# Shaping a nanobody against a Mariniradius protein

A phenylalanine in a short loop, close to helices bearing both oily and charged side chains, marks this site. The target is a putative DNA-binding cyclic-nucleotide binding protein from Mariniradius, possibly just one domain of it, and the binder is a nanobody. All structures and binding changes here come from computer prediction, with nothing measured at the bench.

Target sequence: MESLQQLFGRFLALPQESQNKLESILTEKTLQKGELWIQEGEICDKIGFIERGLMRSFYYKDKKDITISFSTKGEFISSMSSFISRMPSYESAEALEICQVIEFQYDQLMPLLIEDRHVAYLYQRILEQNYIELEEHLIFSKFKSAKERYLELMETKPYIIHKASVGQIASYLDMSLETLSRIRATI

Starting nanobody: EVQLQASGGGLVQPGGSLRLSCAASGISVGRYNMSWYRQAPGKQREVVATIEPGGIITYQDSVEGRFTISRDMAKNTVYLQMNSLKPEDTAVYFCNAIRLGRRLIEYWGQGTQVTVSS

Predicted complex (target, then binder):
Amino acid sequence: MESLQQLFGRFLALPQESQNKLESILTEKTLQKGELWIQEGEICDKIGFIERGLMRSFYYKDKKDITISFSTKGEFISSMSSFISRMPSYESAEALEICQVIEFQYDQLMPLLIEDRHVAYLYQRILEQNYIELEEHLIFSKFKSAKERYLELMETKPYIIHKASVGQIASYLDMSLETLSRIRATI
Amino acid sequence: EVQLQASGGGLVQPGGSLRLSCAASGISVGRYNMSWYRQAPGKQREVVATIEPGGIITYQDSVEGRFTISRDMAKNTVYLQMNSLKPEDTAVYFCNAIRLGRRLIEYWGQGTQVTVSS
């Protein structure tokens, strides 16, 4: 199993001193099932890396709970718009089971980015890759049917189907409960 | 299925040269941080050279000036040209592909033995 520390060691452009500085600002947190990690309306002051468990991000619209994303082991999670802009988060994040999360606090990470150009470069590269992924998702989502979106979820992230509610899955895939039920029955 | 196929190792005299190849299938070498690692007997695996998607190249201090990493996008292959080889370069060499965005994605190739002996 790859740890976050082992991950840092794979970036040759990140000197050992820089790795040590990053490791010195890590904290670990355990979240219980249902525990909120980010709360809509508050400024998000942290970035997380999930070592164990499943989390989701969601918001309310017209009193409906709408799932934006799922995040699991080996993934970063944050309300990046809030983390970056310092404005209240549009979304909440919660644990769907017991989770272990490594946290980077805004007040410790941002000074380090100013102080250490190698850490700043790594941060830039991660953000650039995230931007590419978001842009590609935006472009390509226009061509996927509801069935294709469900099948892609089953193929790429089957663990979600067993751990998230049918309502959470339906909202994540941008389809009604009736549509999801029909698709699952025909498979 | 992603595969990274490393080849080109062998036995050489000190001061000699070898060229390692890492042929990739299932991914584009241009979209990943492509690295060569090596592991000497009894030692931890260490990164030797990296080429990033944008073309930025980084070398371990002990090989800079002697080793050159490159890639051929048309052949989807990464190379490590190793010149002025020394006995301390003796190791199993591995090809690695890593991409870190929202999720860590990592692949390893099989090793190829490089032996530098007098």
């Amino acid at each position: 199993m790859e740890s976050l520390q082992q991950l840092f060691g794979r970036f040759l452009a990140l000197p050992q001193e820089s790795q040590n500085k990053l490791e010195s600002i890590l904290t670990e947190k355990t979240l219980q099932k249902g525990e909120l990690w980010i709360q809509e309306g508050e400024i998000c002051d942290k970035i997380g890396f999930i070592e164990r468990g499943l989390m989701r991000s969601f918001y309310y619209k017209d009193k409906k709970d709408i799932t934006i994303s799922f995040s699991t082991k080996g993934e970063f999670i944050s309300s990046m718009s809030s983390f970056i802009s310092r404005m209240p988060s549009y979304e909440s994040a919660e644990a769907l089971e017991i989770c272990q999360v490594i946290e980077f606090q805004y007040d410790q990470l941002m000074p380090l980015l100013i102080e250490d150009r190698h850490v700043a470069y790594l941060y830039q590269r991660i953000l650039e890759q995230n931007y590419i992924e978001l842009e590609e998702h935006l472009i390509f989502s226009k061509f996927k049917s509801a069935k294709e979106r469900y099948l892609e979820l089953m193929e790429t992230k089957p663990y979600i189907i067993h751990k998230a509610s049918v309502g959470q899955i339906a909202s994540y895939l941008d389809m009604s409960l009736e549509t999801l039920s029909r698709i699952r029955a025909t498979i | 299925e992603v595969q990274l196929q490393a080849s080109g190792g062998g036995l050489v005299q000190p001061g000699g040269s070898l060229r390692l190849s890492c042929a990739a299938s299932g991914i584009s070498v241009g979209r990943y941080n492509m690295s060569w690692y090596r592991q000497a007997p009894g030692k931890q695996r260490e990164v030797v050279a990296t080429i990033e998607p944008g073309g930025i190249i980084t070398y371990q201090d002990s090989v800079e000036g002697r080793f050159t990493i490159s890639r051929d996008m048309a052949k989807n292959t990464v190379y490590l040209q190793m010149n002025s080889l020394k006995p301390e370069d003796t190791a199993v060499y591995f090809c690695n592909a890593i991409r870190l965005g929202r999720r860590l994605i990592e692949y390893w190739g099989q090793g190829t033995q490089v032996t530098v002996s007098s």

Numbering runs sequentially along each chain, not by an antibody scheme. Substitutions are always in the nanobody, whose binding loops are CDR1, CDR2 and CDR3. Each step is compared with the reference, the best design so far.

## Threonine 58 to isoleucine, arginine 102 to tyrosine, leucine 104 to isoleucine

Q: What do these substitutions in CDR2 and CDR3 do?

A: They bring a large predicted loss, with no reliable binding pose. In the reference, Thr58 rests on target Leu12, while Arg102 and Leu104 pair their backbones with target Phe76 and Gly74. Disturbing that pairing could be costly, but no substitution is isolated.

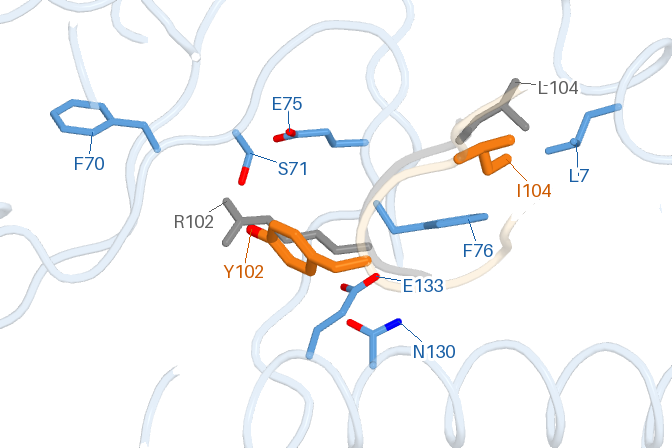
Arginine 102 to tyrosine and leucine 104 to isoleucine, overlaid on the reference pose near target Leu7 and Phe76, with old side chains gray, new ones orange and target residues blue. Only one of the repeated predictions is pictured each time, with dashes for its possible hydrogen bonds; the text counts only contacts that most of the models share.

## Threonine 50 to asparagine, threonine 58 to arginine, leucine 100 to glutamine

Q: How does this more polar set fare?

A: It underperforms badly in silico. Both threonines lie by target Leu12, and Leu100 nestles against target Leu7, Phe11, Phe76 and Ile126. Polar groups may suit these oily surfaces poorly, and the variant finds no convincing placement.

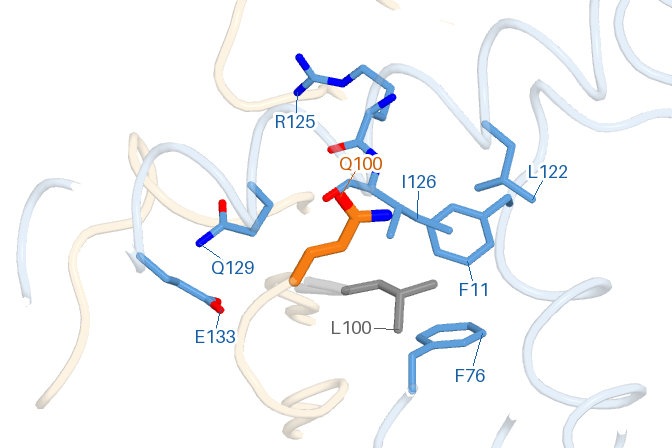
Leucine 100 to glutamine, overlaid on the reference pose near target Phe11, Phe76 and Ile126.

## Glutamate 52 to aspartate, arginine 99 to leucine, leucine 104 to phenylalanine

Q: What follows from changing one CDR2 and two CDR3 residues?

A: The modelled interface deteriorates sharply, leaving the pose uncertain. Glu52 normally reaches target Tyr121 and Arg125, Arg99 leans on target Gln129, and Leu104 covers target Leu7. A shorter acid might fall short, or a ring might crowd its neighbors.

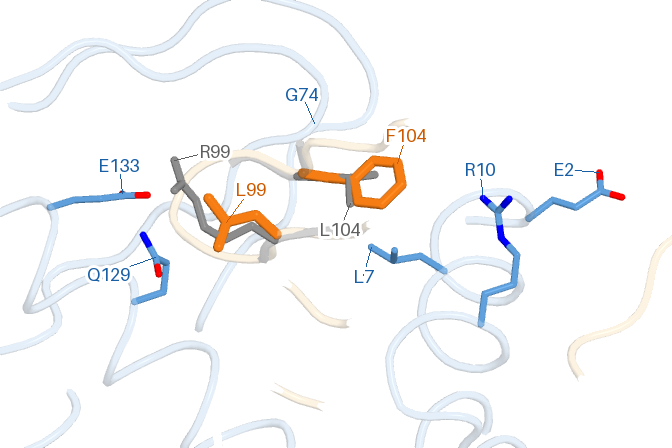
Leucine 104 to phenylalanine and arginine 99 to leucine, with target Leu7, Gly74 and Gln129.

## Arginine 102 to asparagine

Q: What does a small amide do at this CDR3 position?

A: The calculation strongly disfavors it and settles on no pose. Arg102 bonds to target Phe76 and Glu133 through its backbone, which asparagine also has, so those contacts do not explain the result. Length or positive charge may matter near target Glu75 and Glu133.

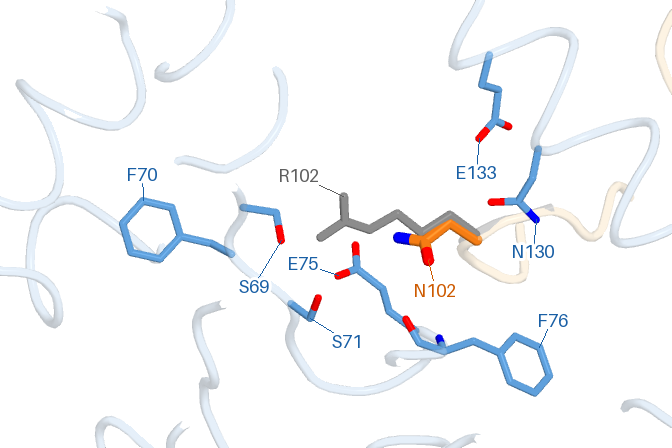
Arginine 102 to asparagine, with target Glu75, Phe76 and Glu133.

## Leucine 100 to proline

Q: How does proline fare in CDR3?

A: It comes out far behind in the prediction, without a dependable pose. Proline probably cannot match leucine's reach into the hydrophobic patch around target Phe11 and Ile126, and its ring also constrains the backbone.

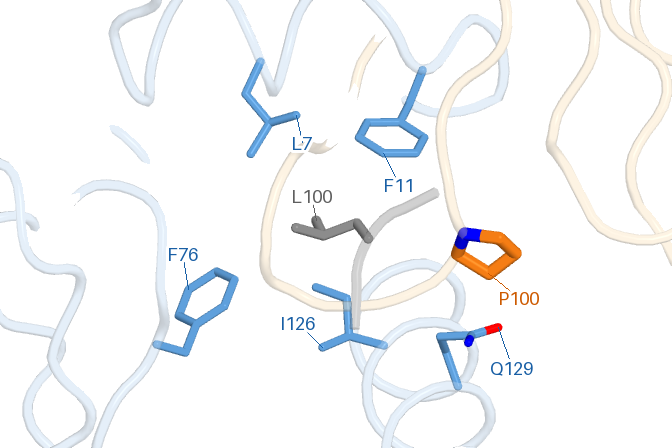
Leucine 100 to proline, overlaid on the reference pose near target Leu7, Phe11 and Ile126.

## Asparagine 33 to isoleucine, isoleucine 98 to methionine, glycine 101 to valine

Q: What happens with these hydrophobic choices in CDR1 and CDR3?

A: The predicted loss is large, and the docking is unresolved. In the reference, Asn33 grazes target Phe11 and Arg125, Ile98 sits against that phenylalanine, and Gly101's backbone bonds to target Asn130. Valine could strain the loop, though any of the three may be responsible.

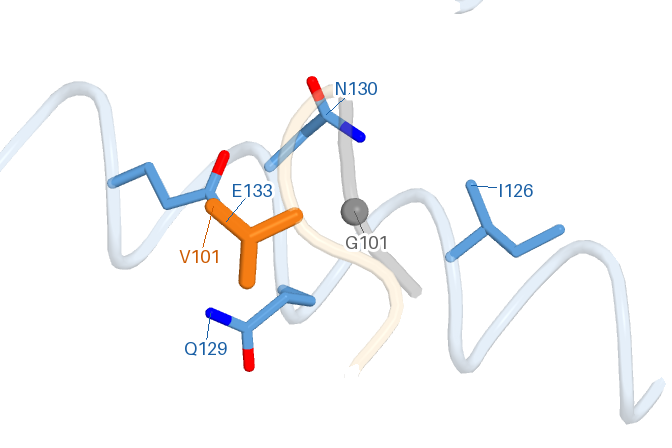
Glycine 101 to valine, overlaid on the reference pose near target Gln129 and Asn130.

## Arginine 31 to phenylalanine

Q: What is the effect of an aromatic ring in CDR1?

A: The variant underperforms heavily in silico and has no trustworthy pose. Arg31 forms a salt bridge, a pairing of opposite charges, with target Glu136. A neutral ring cannot do this, which suggests the charge matters.

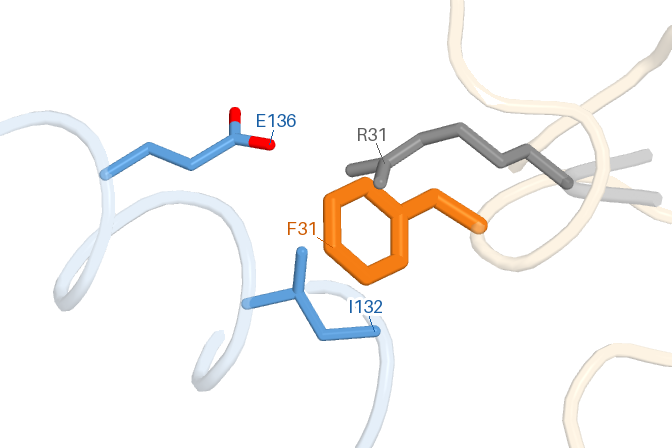
Arginine 31 to phenylalanine, with target Ile132 and Glu136.

## Isoleucine 56 to glutamine, threonine 58 to phenylalanine, glycine 101 to valine

Q: How does valine 101 fare alongside two CDR2 substitutions?

A: This combination is strongly disfavored by the calculation. The reference sets Ile56 against target Tyr121 and Thr58 against target Leu12, but the variant cannot be placed reliably. Valine's second appearance raises suspicion without isolating it.

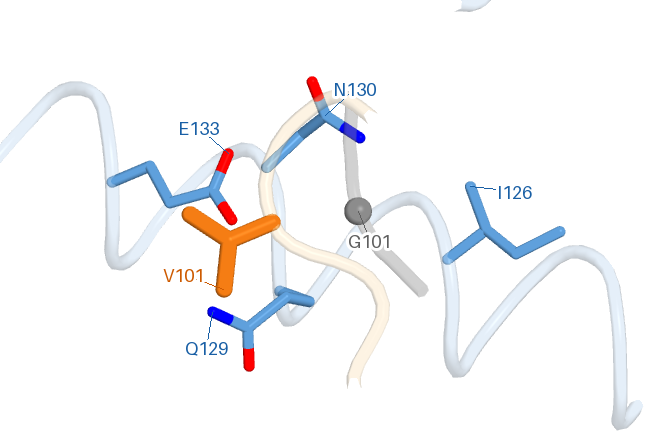
Glycine 101 to valine, overlaid on the reference pose near target Ile126, Asn130 and Glu133.

## Glutamate 52 to isoleucine

Q: What if this CDR2 acid becomes a hydrocarbon?

A: The modelled interface deteriorates greatly, with no clear pose remaining. Glu52 hydrogen-bonds to target Tyr121 and pairs with target Arg125. Isoleucine can do neither, the likely reason for the loss.

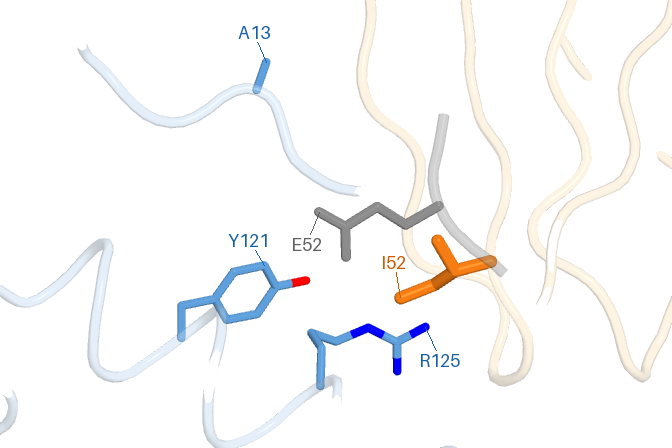
Glutamate 52 to isoleucine, with target Tyr121 and Arg125.

## Arginine 102 to lysine

Q: How does one basic residue compare with another?

A: Lysine gives a predicted gain and becomes the reference. It keeps arginine's backbone bonds to target Phe76 and Glu133, lies along target Glu75, and adds hydrogen bonds to target Ser71, Asn130 and the Phe76 backbone. Its slimmer charged tip may fit this polar niche better. The gain comes even though Tyr37 loses its bond to target Arg10, and Glu52 and Glu106 lose some packing.

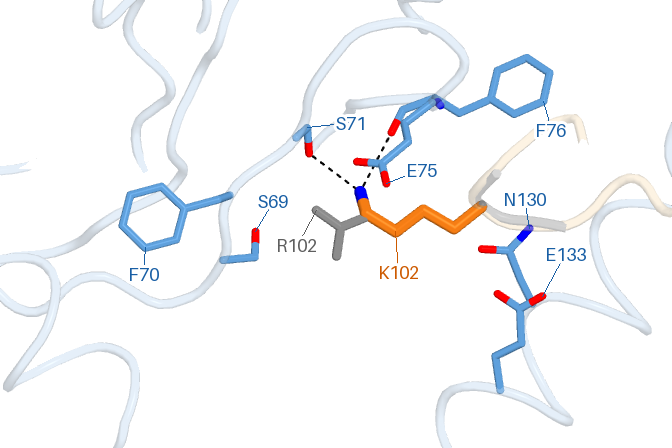
Arginine 102 to lysine, with target Ser71, Glu75, Phe76 and Asn130.

## Leucine 100 to tyrosine, lysine 102 to histidine, glutamate 106 to glutamine

Q: What do three substitutions within CDR3 do to the new reference?

A: They come out far behind in the prediction, with the pose in doubt. Tyrosine adds bulk at the hydrophobic patch, histidine lacks lysine's reach, and glutamine cannot keep Glu106's salt bridge to target Arg10. Each could contribute.

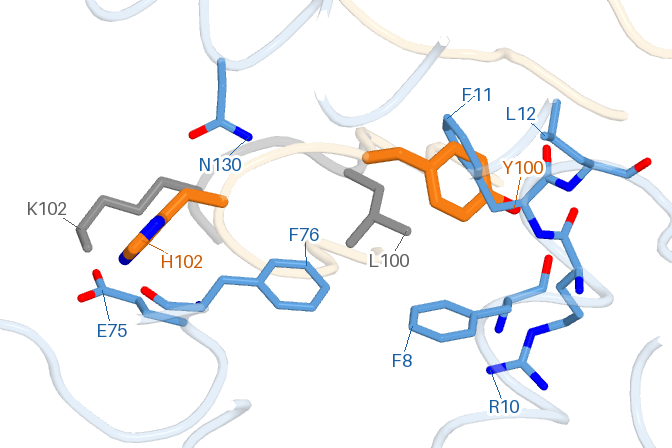
Lysine 102 to histidine and leucine 100 to tyrosine, overlaid on the reference pose near target Phe11, Glu75 and Phe76.

## Arginine 31 to lysine, asparagine 33 to leucine, isoleucine 98 to arginine

Q: How does this CDR1 and CDR3 combination perform?

A: A large predicted loss follows, and no credible pose emerges. Lysine keeps the charge facing target Glu136, but leucine lacks the amide of Asn33, which now bonds to the target Phe11 backbone. Ile98 touches target Arg10 and Phe11, so arginine there might be repelled.

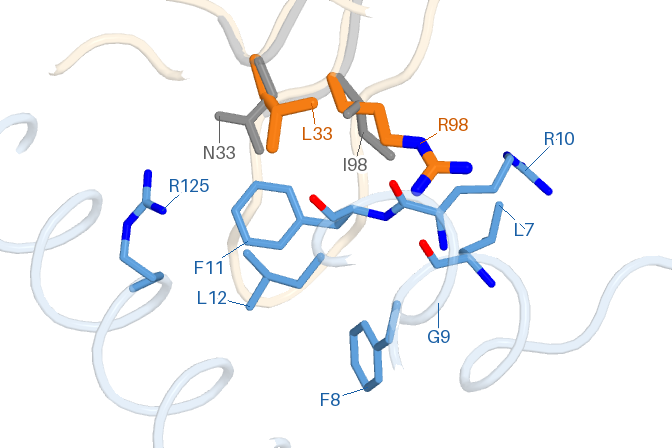
Isoleucine 98 to arginine and asparagine 33 to leucine, overlaid on the reference pose near target Arg10 and Phe11.

## Glycine 101 to glutamine

Q: What happens when this CDR3 glycine alone acquires a side chain?

A: The calculation disfavors it by a wide margin and yields no firm pose. Gly101 bonds to target Asn130 through its backbone. That close approach may leave little room, or require a bend that only glycine makes easily.

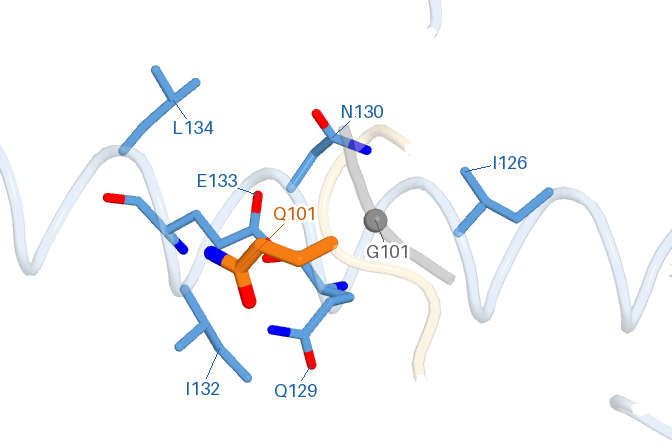
Glycine 101 to glutamine, overlaid on the reference pose near target Gln129, Asn130 and Glu133.

## Isoleucine 56 to lysine, glycine 101 to serine, glutamate 106 to tryptophan

Q: How does a smaller residue at 101 fare with these partners?

A: The trio underperforms severely in silico, its placement undetermined. Ile56 only brushes target Tyr121 in the reference. Replacing Gly101, or removing Glu106's charge pairing with target Arg10, seems a likelier cause, but the effects cannot be separated.

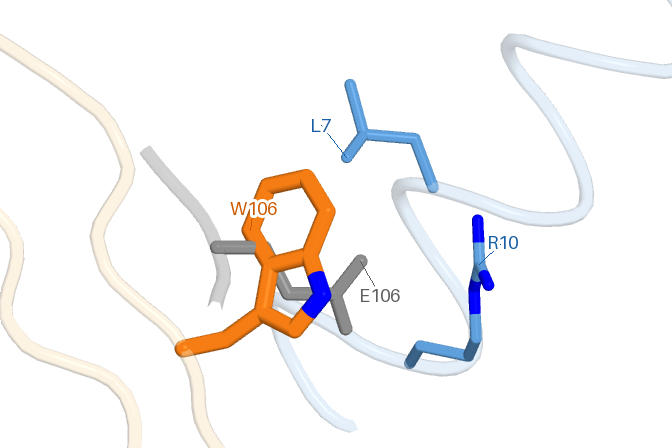
Glutamate 106 to tryptophan, with target Leu7 and Arg10.

## Isoleucine 98 to leucine, leucine 100 to glycine, glycine 101 to phenylalanine

Q: What comes of redistributing bulk along CDR3?

A: The modelled interface deteriorates drastically, with no secure pose. Ile98 and Leu100 both press on target Phe11 in the reference. Glycine at 100 plausibly leaves a gap, while phenylalanine at 101 may crowd the helix carrying target Asn130.

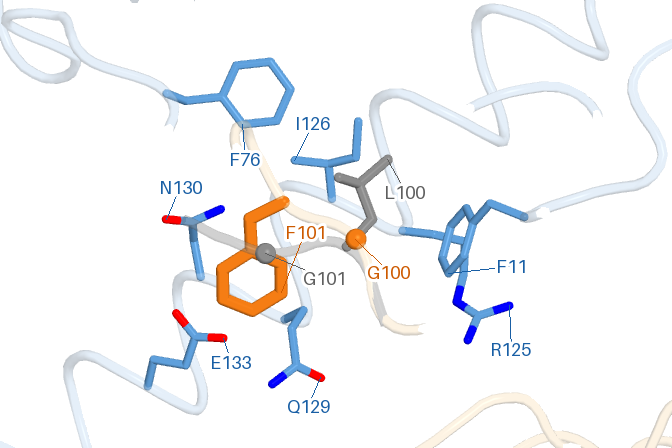
Glycine 101 to phenylalanine and leucine 100 to glycine, overlaid on the reference pose near target Phe11, Ile126 and Asn130.

## Asparagine 33 to aspartate, threonine 58 to isoleucine, arginine 103 to serine

Q: What does one substitution in each loop do?

A: The set comes out ahead in the prediction and becomes the reference, keeping Lys102. Asp33 trades asparagine's contacts with target Phe11 for a salt bridge to target Arg125. Ile58 rests on target Leu12 and Ala13, where threonine had lost steady contact. Ser103 hydrogen-bonds to target Glu75, which arginine merely lay against.

Elsewhere, Tyr37, Val47 and Glu52 regain contacts, while Leu100 loses one with target Phe8. No single substitution can take the credit. Ile58 also appears in the first step, showing that a losing combination need not rule out its members.

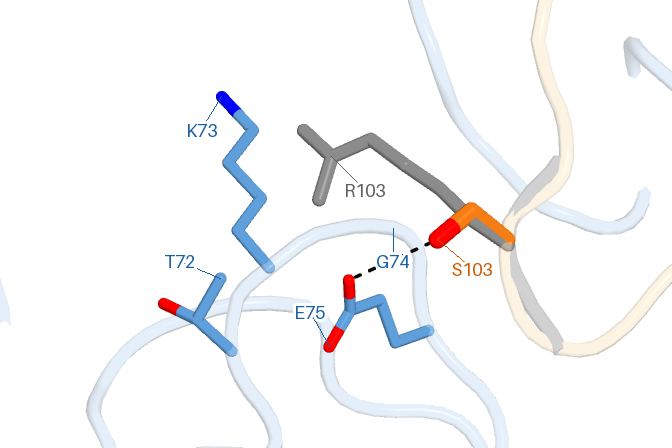
Arginine 103 to serine, with target Gly74 and Glu75.

## Isoleucine 56 to valine

Q: What does trimming one carbon from CDR2 do?

A: The prediction is essentially unchanged, so Ile56 stays. Both side chains only skim target Tyr121, suggesting this position contributes little. Ile98 loses contact with target Leu7, at no evident cost.

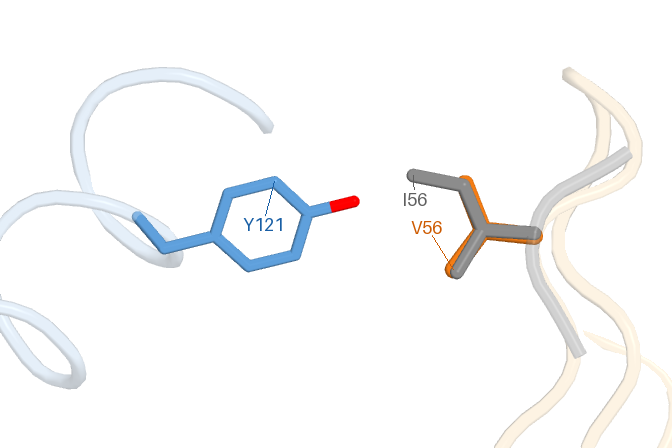
Isoleucine 56 to valine, with target Tyr121.

## What this target wants from a binder

The best design carries Asp33, Ile58, Lys102 and Ser103. It far outperforms the start in silico, though its modelled interface is only moderately certain.

Final nanobody: EVQLQASGGGLVQPGGSLRLSCAASGISVGRYDMSWYRQAPGKQREVVATIEPGGIIIYQDSVEGRFTISRDMAKNTVYLQMNSLKPEDTAVYFCNAIRLGKSLIEYWGQGTQVTVSS

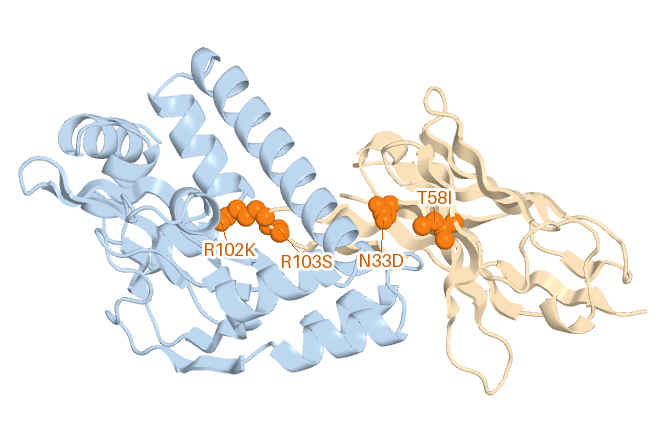
The final complex, with the target pale blue, the nanobody pale orange and side chains differing from the start as orange spheres.

The predictions favor a hydrophobic center built by CDR3: Ile98 and Leu100 against target Phe11, and Leu104 against target Leu7 and Phe49. Val47 and Ile58 extend this cover to target Leu12. Gly101 and Lys102 supply hydrogen bonds to target Asn130, Ser71, Phe76 and Glu133, with Ser103 meeting target Glu75.

Around that center, the favored design matches charges: Arg31 with target Glu136, Asp33 and Glu52 with target Arg125, and Glu106 with target Arg10.

The clearest things to avoid, each disfavored on its own, are phenylalanine at 31, isoleucine at 52, proline at 100, glutamine at 101 and asparagine at 102. Every design replacing Leu100 or Gly101 falls far behind, so the predictions favor keeping both.